Substitutions in a minibinder against a SnoaL-like domain-containing protein

The target was a SnoaL-like domain-containing protein, with this sequence: MKSAGNRAAFETFVDLFYTQKRVADAFAYLVSDRYIQHNPTIADGPAAAIEMLAPKFDESPDASFEVQRILVDEDLAMVHVKASRPGAPDAAVADIYRFEDGRIVEHWDVLQQVPVHAAHDHPMF

The starting design was a 71-residue minibinder: SRKAEIRLAKLFIIDYLEDPEIPFRRIELVINYKYGKGSPEAKKAKKEYKEKLKKIKVEDLKKLLEVLEKR

Computed backbone of the complex, before any changes:
């Protein structure tokens, strides 16, 4: 079943990338060479993603992603995370991925910085 | 995690059975990041990995895949 298989594959990707911060491994092994990138600051393909993302974790070992929610529907998967790193505001990130044949082939994201002041006491997460 | 390593092993076997060049191309991404593309260290690591790929027996991979599919 596509959704169940894609969820298992996505949970593996989330574990490697967000939890373990093994960026090069996650993108080399679980992402297709045909990876289409919609974040305008990153070029297509897993090599460009590794080059942009992996040094940020190597240079900031205290950076973290706290997984909040995972949703999978057919070939689309989304992970909602709290991104933290020293010297920068925390951010809520929604990373959206498309699967084809058990591997990631496309990516979109949305990011919102956690504000200093909030209208209420609910966490942004 | 163990689930992640099992999935990576399954994916390696599937890629290898299709074409051994596929898993080599994937590890190149990791090696190039780790050592720098074109560096002597990267060239050595790629050569060593390619030698390991040549030693793999397809029959052994098929048996391993059957075991991993039960997990």
């Amino acid at each position: 079943m596509k959704s169940a298989g894609n969820r298992a594959a996505f949970e593996t990707f989330v574990d490697l990338f967000y939890t373990q911060k093994r960026v090069a491994d996650a993108f080399a092994y679980l992402v297709s060479d045909r990876y289409i990138q919609h974040n305008p600051t990153i070029a297509d393909g897993p090599a460009a993603a590794i080059e942009m993302l992996a040094p940020k974790f190597d240079e900031s070992p205290d950076a973290s992603f706290e997984v909040q929610r995972i949703l999978v529907d057919e070939d689309l998967a989304m992970v909602h995370v709290k991104a933290s790193r020293p010297g920068a505001p925390d951010a809520a990130v929604a990373d959206i991925y498309r699967f084809e044949d058990g591997r990631i082939v496309e990516h979109w994201d949305v990011l919102q910085q956690v504000p200093v002041h909030a209208a209420h006491d609910h966490p942004m997460f | 995690s163990r689930k992640a390593e099992i999935r990576l092993a399954k994916l390696f076997i599937i890629d290898y059975l299709e074409d051994p060049e596929i898993p080599f191309r994937r590890i190149e991404l990791v090696i190039n990041y780790k050592y720098g593309k074109g560096s002597p260290e990267a060239k050595k690591a790629k050569k060593e990995y390619k030698e390991k790929l040549k030693k793999i027996k397809v029959e052994d991979l098929k048996k391993l895949l059957e075991v991993l599919e039960k997990r």

All of the structures and outcomes described here are a model's predictions, and none was measured in an experiment.

The first variant combined R26E and L29G in the binder's second helix. Arg26 had hydrogen-bonded to the target's backbone at Ala28 and Val31 and rested against its Ala28, Tyr29 and Arg103, while Leu29 had covered target Ala28, Pro46 and Ala47. Per the model, the pair probably lowered affinity sharply. The binder could no longer be placed on the target with confidence. Glutamate cannot donate hydrogen bonds as arginine does, and glycine offers no side chain and weakens helices, so either could have been responsible. The starting design remained the template, the sequence from which new variants were made.

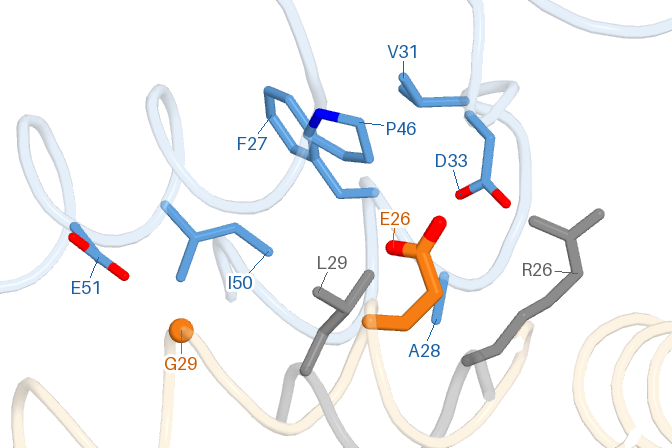
R26E and L29G, with old side chains in gray, new ones in orange, and target residues including Ala28, Val31, Pro46 and Ile50 in blue. The close-ups each come from a single predicted structure, whose polar contacts are dashed; a bond that most other predictions lack is treated as absent in the text.

Y33R replaced a tyrosine in the second helix that had lain against target Ile50, Ala54, Pro55 and Asp58, hydrogen-bonding to Asp58 and the backbone of Ala54. When it was introduced, what we saw was much looser predicted binding. No reliable complex emerged. Arginine could in principle pair with the aspartate, but a flexible, charged chain was probably a poor substitute for a flat ring on this largely nonpolar patch.

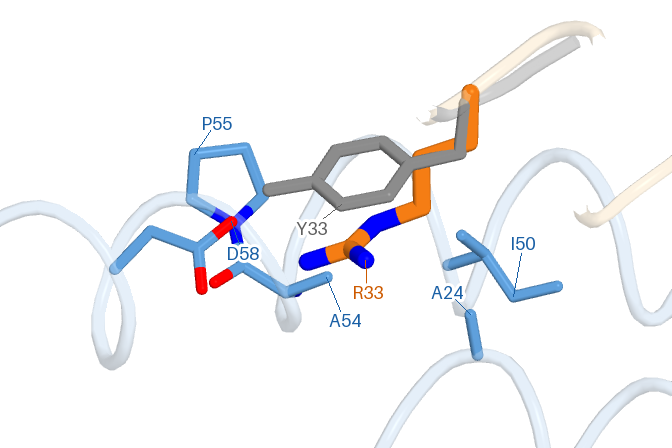
Y33R, laid onto the template's pose, near target Ile50, Ala54, Pro55 and Asp58.

E5V and R26K came together. Binder Glu5, in the first helix, had formed a salt bridge with target Arg22, and binder Arg26 had bonded to the target's backbone. As a result of the two substitutions, computed affinity decreased steeply, and the binding mode became uncertain. Lysine keeps the charge but lacks arginine's broad, flat array of hydrogen-bond donors. That may have mattered, though valine's inability to form a salt bridge could also explain the result.

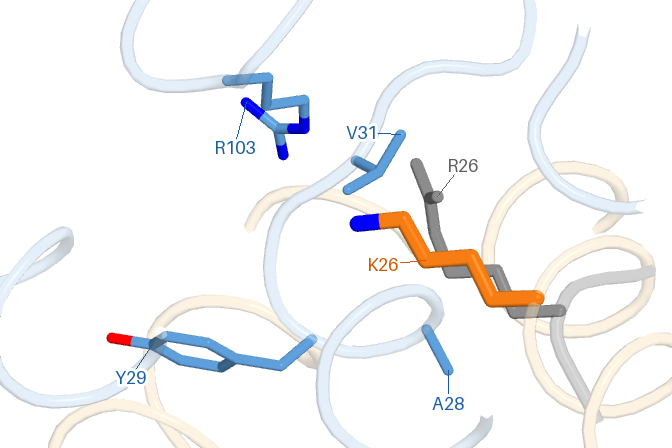
R26K beside target Ala28, Tyr29, Val31 and Arg103.

L29Y changed only the binder leucine that sat on target Ala28, Pro46 and Ala47. Introducing it gave a large decline in modelled binding, with no dependable docked structure. These small target residues form a nonpolar surface that leucine apparently fitted closely, and a longer, rigid ring with a polar tip was probably hard to accommodate.

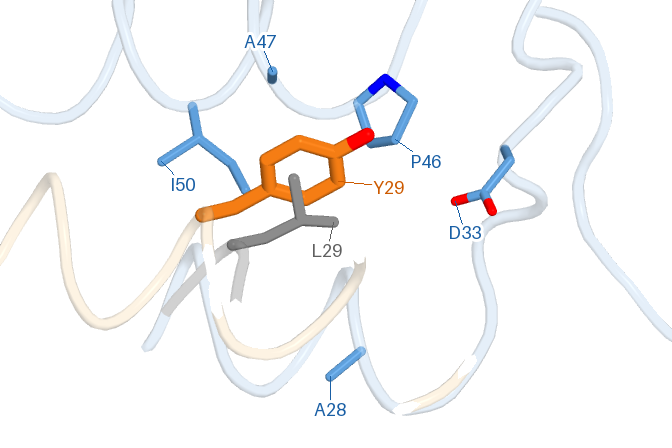
L29Y with target Ala28, Pro46, Ala47 and Ile50.

D15R reversed the charge of the binder's Asp15, a first-helix residue that had made a salt bridge with target Arg103. According to the model, it probably lowered affinity. The new arginine hydrogen-bonded to the backbone of target Tyr29 but brought a positive charge close to Arg103. Elsewhere, binder Arg26 left Arg103 for a salt bridge with target Asp33, and binder Ala4 lost touch with target Leu16. Turning an attraction into a repulsion likely cost more than the new bonds returned.

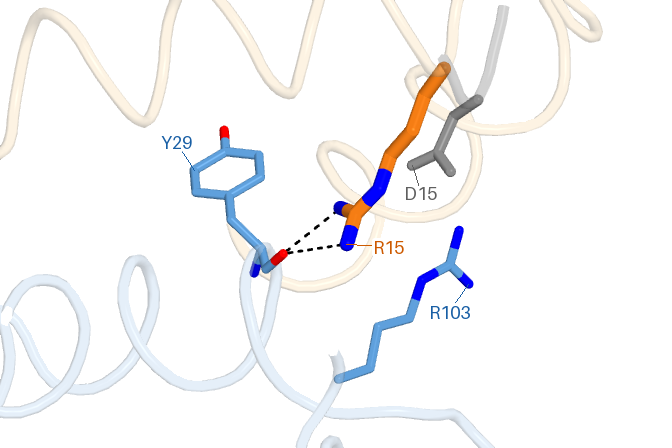
D15R next to target Tyr29 and Arg103.

The next variant paired A4T with R71L. Ala4, early in the binder's first helix, had touched target Leu16, while Arg71, at the end of the binder chain, had no lasting contact. With both introduced, what we saw was tighter predicted binding, and this variant became the template. Thr4 kept the Leu16 contact and added a hydrogen bond to the target's Asp15, whereas Leu71 stayed off the interface. Among other shifts, binder Leu11 took over from Leu8 against target Leu30. Threonine's mix of methyl and hydroxyl groups plausibly suited a spot between a leucine and an aspartate, but neither substitution was tried alone.

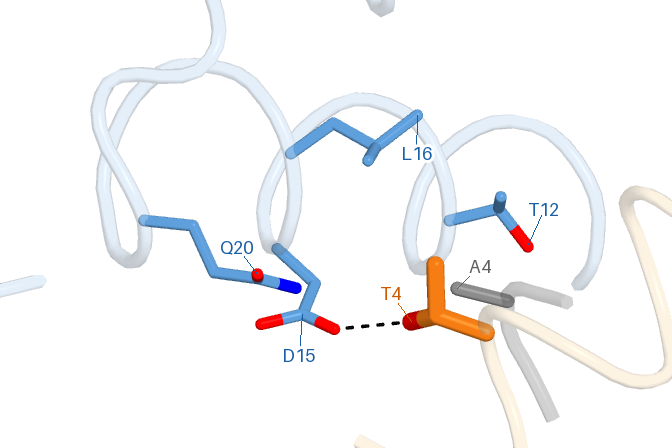
A4T among target Thr12, Asp15, Leu16 and Gln20.

V30S altered a valine in the second helix that, in this template, leaned on target Ala24. As a result of the substitution, expected affinity decreased greatly. Ser30 made a hydrogen bond to target Asp25, and binder Arg7 and Tyr33 gained polar contacts too. Such bonds must compete with water, and they probably could not repay the loss of a nonpolar side chain facing the target's helix.

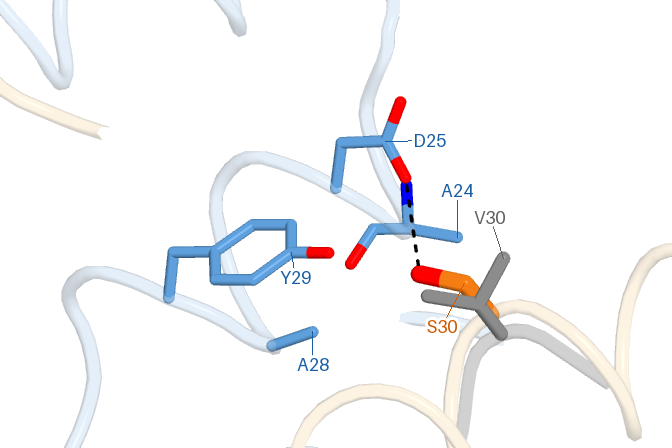
V30S facing target Ala24, Asp25, Ala28 and Tyr29.

E28S replaced a second-helix glutamate that had no regular partner on the target. Introducing it brought an improvement in computed binding, and it was carried into the template. Ser28 made no steady contact either, although binder Arg7 picked up a salt bridge with target Glu11 and a hydrogen bond to the backbone of target Ala8. The contacts offered no clear explanation for the gain.

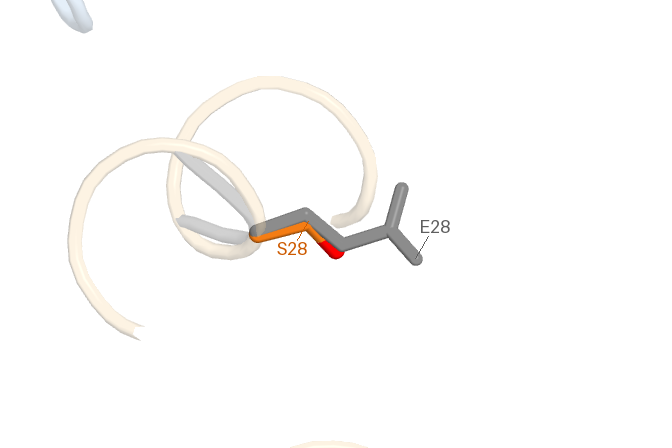
E28S, with no target residue near enough to be drawn.

R7E reversed the charge of that first-helix arginine, which besides those polar bonds had rested on target Ala8 and Thr12. Per the model, it probably boosted affinity, and it too joined the template. Glu7 still touched Ala8 and Thr12 but made neither polar bond. Binder Leu11 now reached target Arg103 and binder Ile27 met target Tyr29, while binder Val30 eased away from target Ala24. The salt bridge was evidently dispensable, and the benefit may have come from a slightly different seating of the helices.

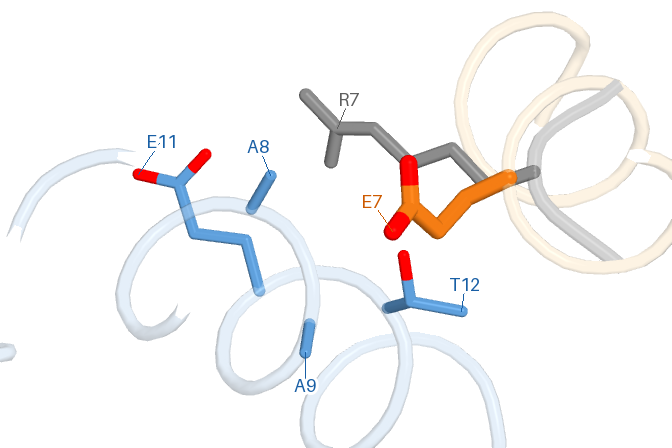
R7E alongside target Ala8, Ala9, Glu11 and Thr12.

L11E and L29V changed a leucine in each of the first two helices. Leu11 had contacted target Leu30 and Arg103, and Leu29 had occupied the target's Ala28, Pro46 and Ala47 patch. When both went in, what we saw was far looser modelled binding, and the binder found no convincing position. Glutamate might have paired with Arg103, but it would also put a charge against a leucine, while valine shortens the reach of position 29. Either could have hurt.

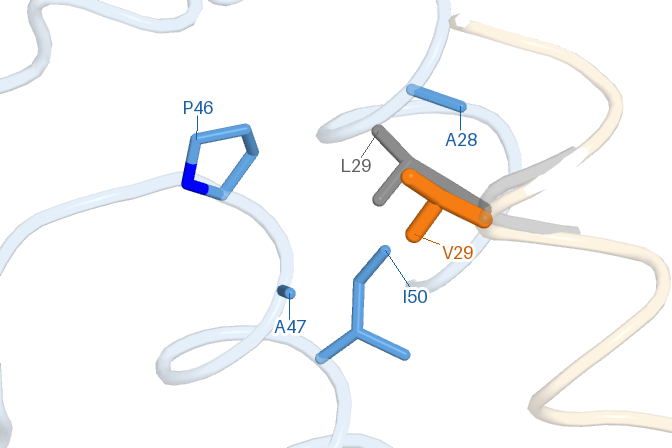
L29V, laid onto the template's pose, near target Ala28, Pro46, Ala47 and Ile50.

V30Y enlarged the binder valine that by now only grazed target Ala24, Asp25, Ala28 and Tyr29. As a result, predicted affinity fell sharply. Tyr30 made contact with Ala24, but binder Ile27 came away from target Tyr29. Since serine had also fared badly, the position seemed to call for a compact nonpolar residue, and a large ring may have propped the surfaces apart.

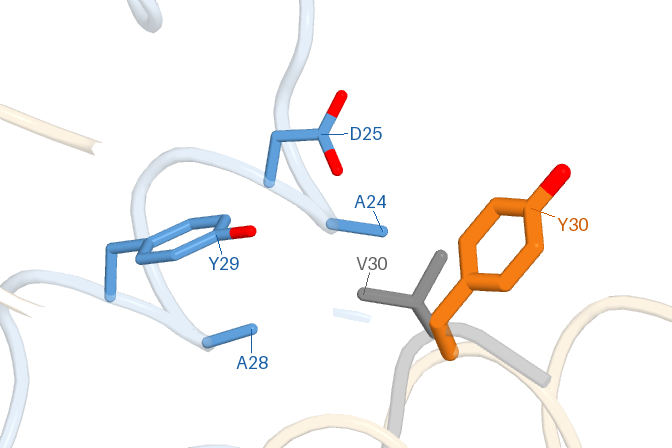
V30Y opposite target Ala24, Asp25, Ala28 and Tyr29.

I27V trimmed one carbon from the binder isoleucine that touched target Tyr29. Introducing it produced no real shift in expected binding, and the template kept isoleucine. Val27 still reached the tyrosine, suggesting that either branched, nonpolar side chain was enough.

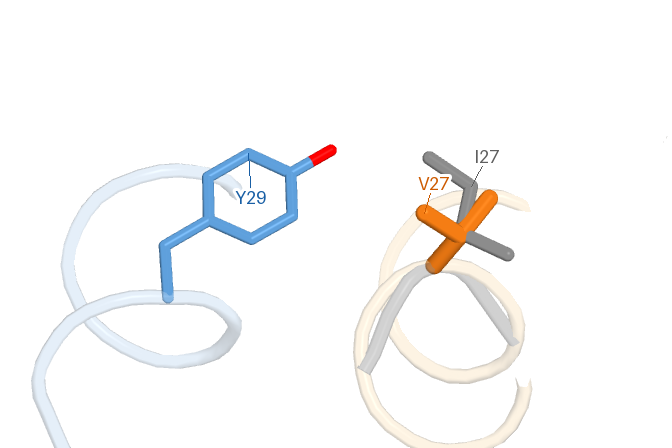
I27V beside target Tyr29.

S1K was combined with L29V. Ser1, at the binder's amino terminus, had hydrogen-bonded to target Asp15 through both backbone and side chain, and Leu29 had spanned target Ala28, Pro46 and Ala47. By the model's estimate, the pair probably lowered affinity a great deal. Lys1 lay against target Gln20 without bonding to Asp15, Val29 reached only Ala28, and binder Ile27 lost target Tyr29. Valine looked too short for its patch, although its effect could not be separated from the losses at the terminus.

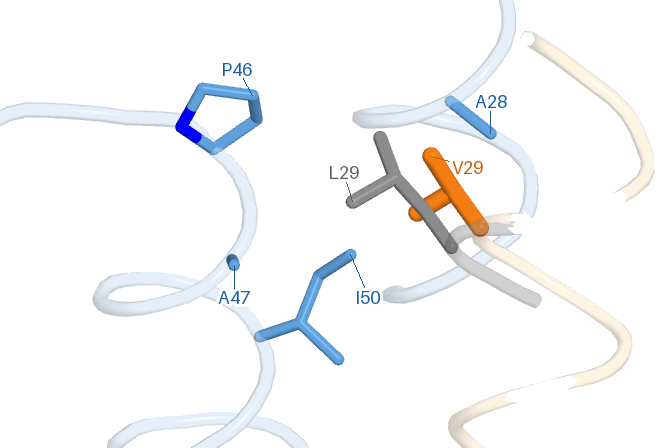
L29V with target Ala28, Pro46, Ala47 and Ile50.

T4R and Y33F each replaced a hydroxyl-bearing residue of the binder. Thr4 had touched target Thr12 and Leu16 and bonded to target Asp15, while Tyr33 had bonded to target Asp58 from its seat on Ile50, Ala54 and Pro55. Once they were introduced, what we saw was much looser computed binding, with no trustworthy structure for the complex. Phenylalanine keeps the ring but cannot make the side-chain hydrogen bond, and arginine may be too bulky for position 4. Their shares of the loss were unknown.

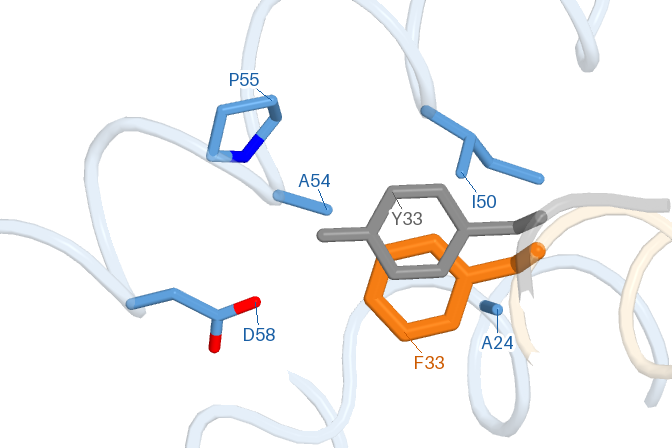
Y33F near target Ile50, Ala54, Pro55 and Asp58.

S1N and R26V changed the binder serine that bonded to target Asp15 and the arginine that bonded to the target's backbone at Ala28 and Val31. As a result of the pair, modelled affinity decreased steeply, and the binder's placement was left unresolved. Valine's side chain cannot make those backbone bonds. Every replacement of Arg26 had now done badly, which hinted at its importance, but each had come with a second substitution.

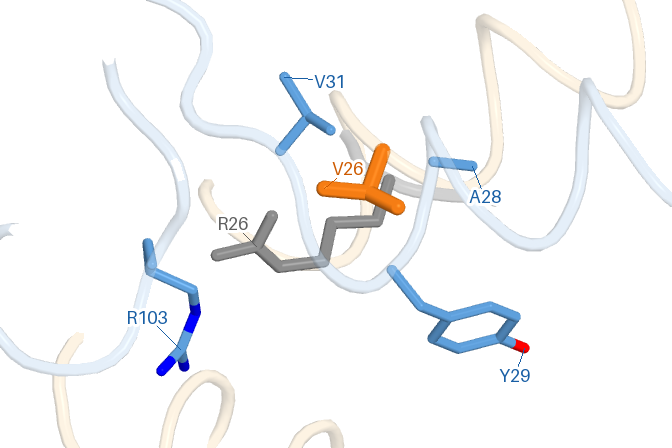
R26V by target Ala28, Tyr29, Val31 and Arg103.

L11M swapped the first-helix leucine that lay against target Leu30 and Arg103. Introducing it led to a decline in predicted binding. Met11 kept Arg103 but traded Leu30 for target Tyr29. Binder Ser1 let go of target Asp15 and binder Leu8 of target Thr12, while the second helix gained contact with target Ile50 and Ala24. The longer, unbranched side chain may have tipped the start of the first helix away from the target.

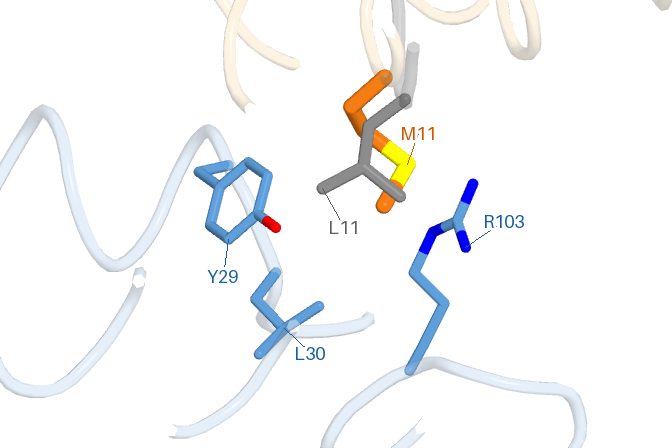
L11M among target Tyr29, Leu30 and Arg103.

R25K exchanged a second-helix arginine that only brushed target Asp33. Per the model, it probably did not alter affinity appreciably, and the template kept arginine. Lys25 had no persistent contact, consistent with a peripheral position where either positive side chain would serve.

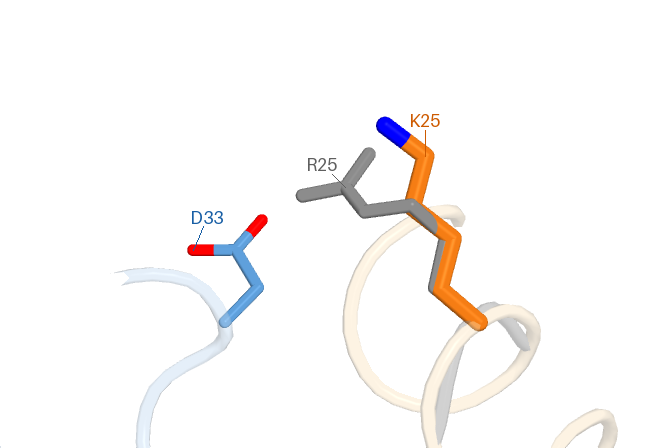
R25K near target Asp33.

T4A and E7P both fell in the binder's first helix, where Thr4 had contacted target Thr12, Leu16 and Asp15, and Glu7 had touched target Ala8 and Thr12. With the two introduced, what we saw was far looser predicted binding. Ala4 kept only Leu16 and Pro7 only Thr12. Binder Ser1 also lost its bonds to Asp15, and binder Leu8 parted from Thr12. Proline may have distorted the helix while alanine removed a hydrogen bond, but the variant did not distinguish the two effects.

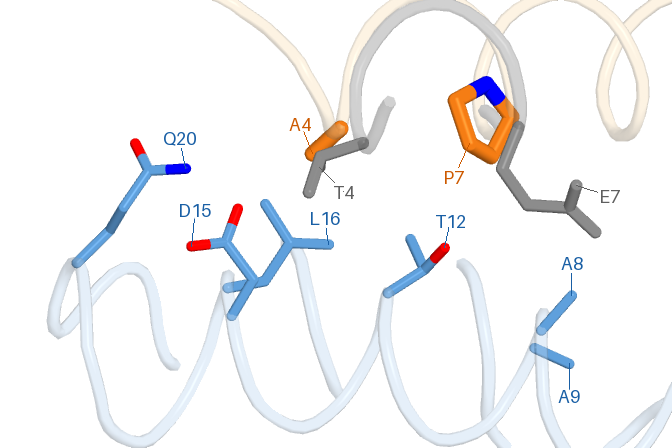
T4A and E7P with target Ala8, Thr12, Asp15 and Leu16.

The best design overall carried A4T, R7E, E28S and R71L. It was predicted to bind far better than the start, with a confidently modelled interface, and had this sequence: SRKTEIELAKLFIIDYLEDPEIPFRRISLVINYKYGKGSPEAKKAKKEYKEKLKKIKVEDLKKLLEVLEKL

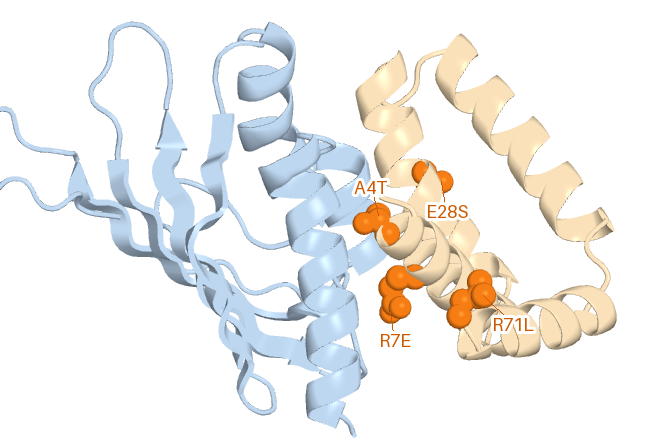
The whole final complex, with the target in pale blue, the binder in pale orange and the side chains that differ from the start as orange spheres.

For this target, the predictions favored two helices that combined closely fitted nonpolar side chains with well-placed polar ones. At the start of the binder, that meant small hydrogen-bonding residues, Ser1 and Thr4, facing the target's Asp15. Further along the first helix, they preferred glutamate to arginine at position 7, leucine to methionine at 11, and aspartate to arginine at 15, opposite target Arg103. Binder Leu8, which was never varied, lay against target Thr12, Leu16 and Tyr29.

On the binder's second helix, single substitutions gave the strongest support to leucine at 29 for the target's Ala28, Pro46 and Ala47 patch, a compact nonpolar residue at 30, and tyrosine at 33 for the surface around target Pro55 and Asp58. Arginine at 26, bonding to the target's backbone, also appeared favored, though the evidence there, as at positions 1 and 4, came from paired substitutions. Serine was preferred to glutamate at 28 for no clear reason, and positions 25 and 27 tolerated conservative swaps. The predictions argued against resizing the side chains at 29 and 30, putting charges on the nonpolar patches and, less certainly, placing glycine or proline in the binding helices.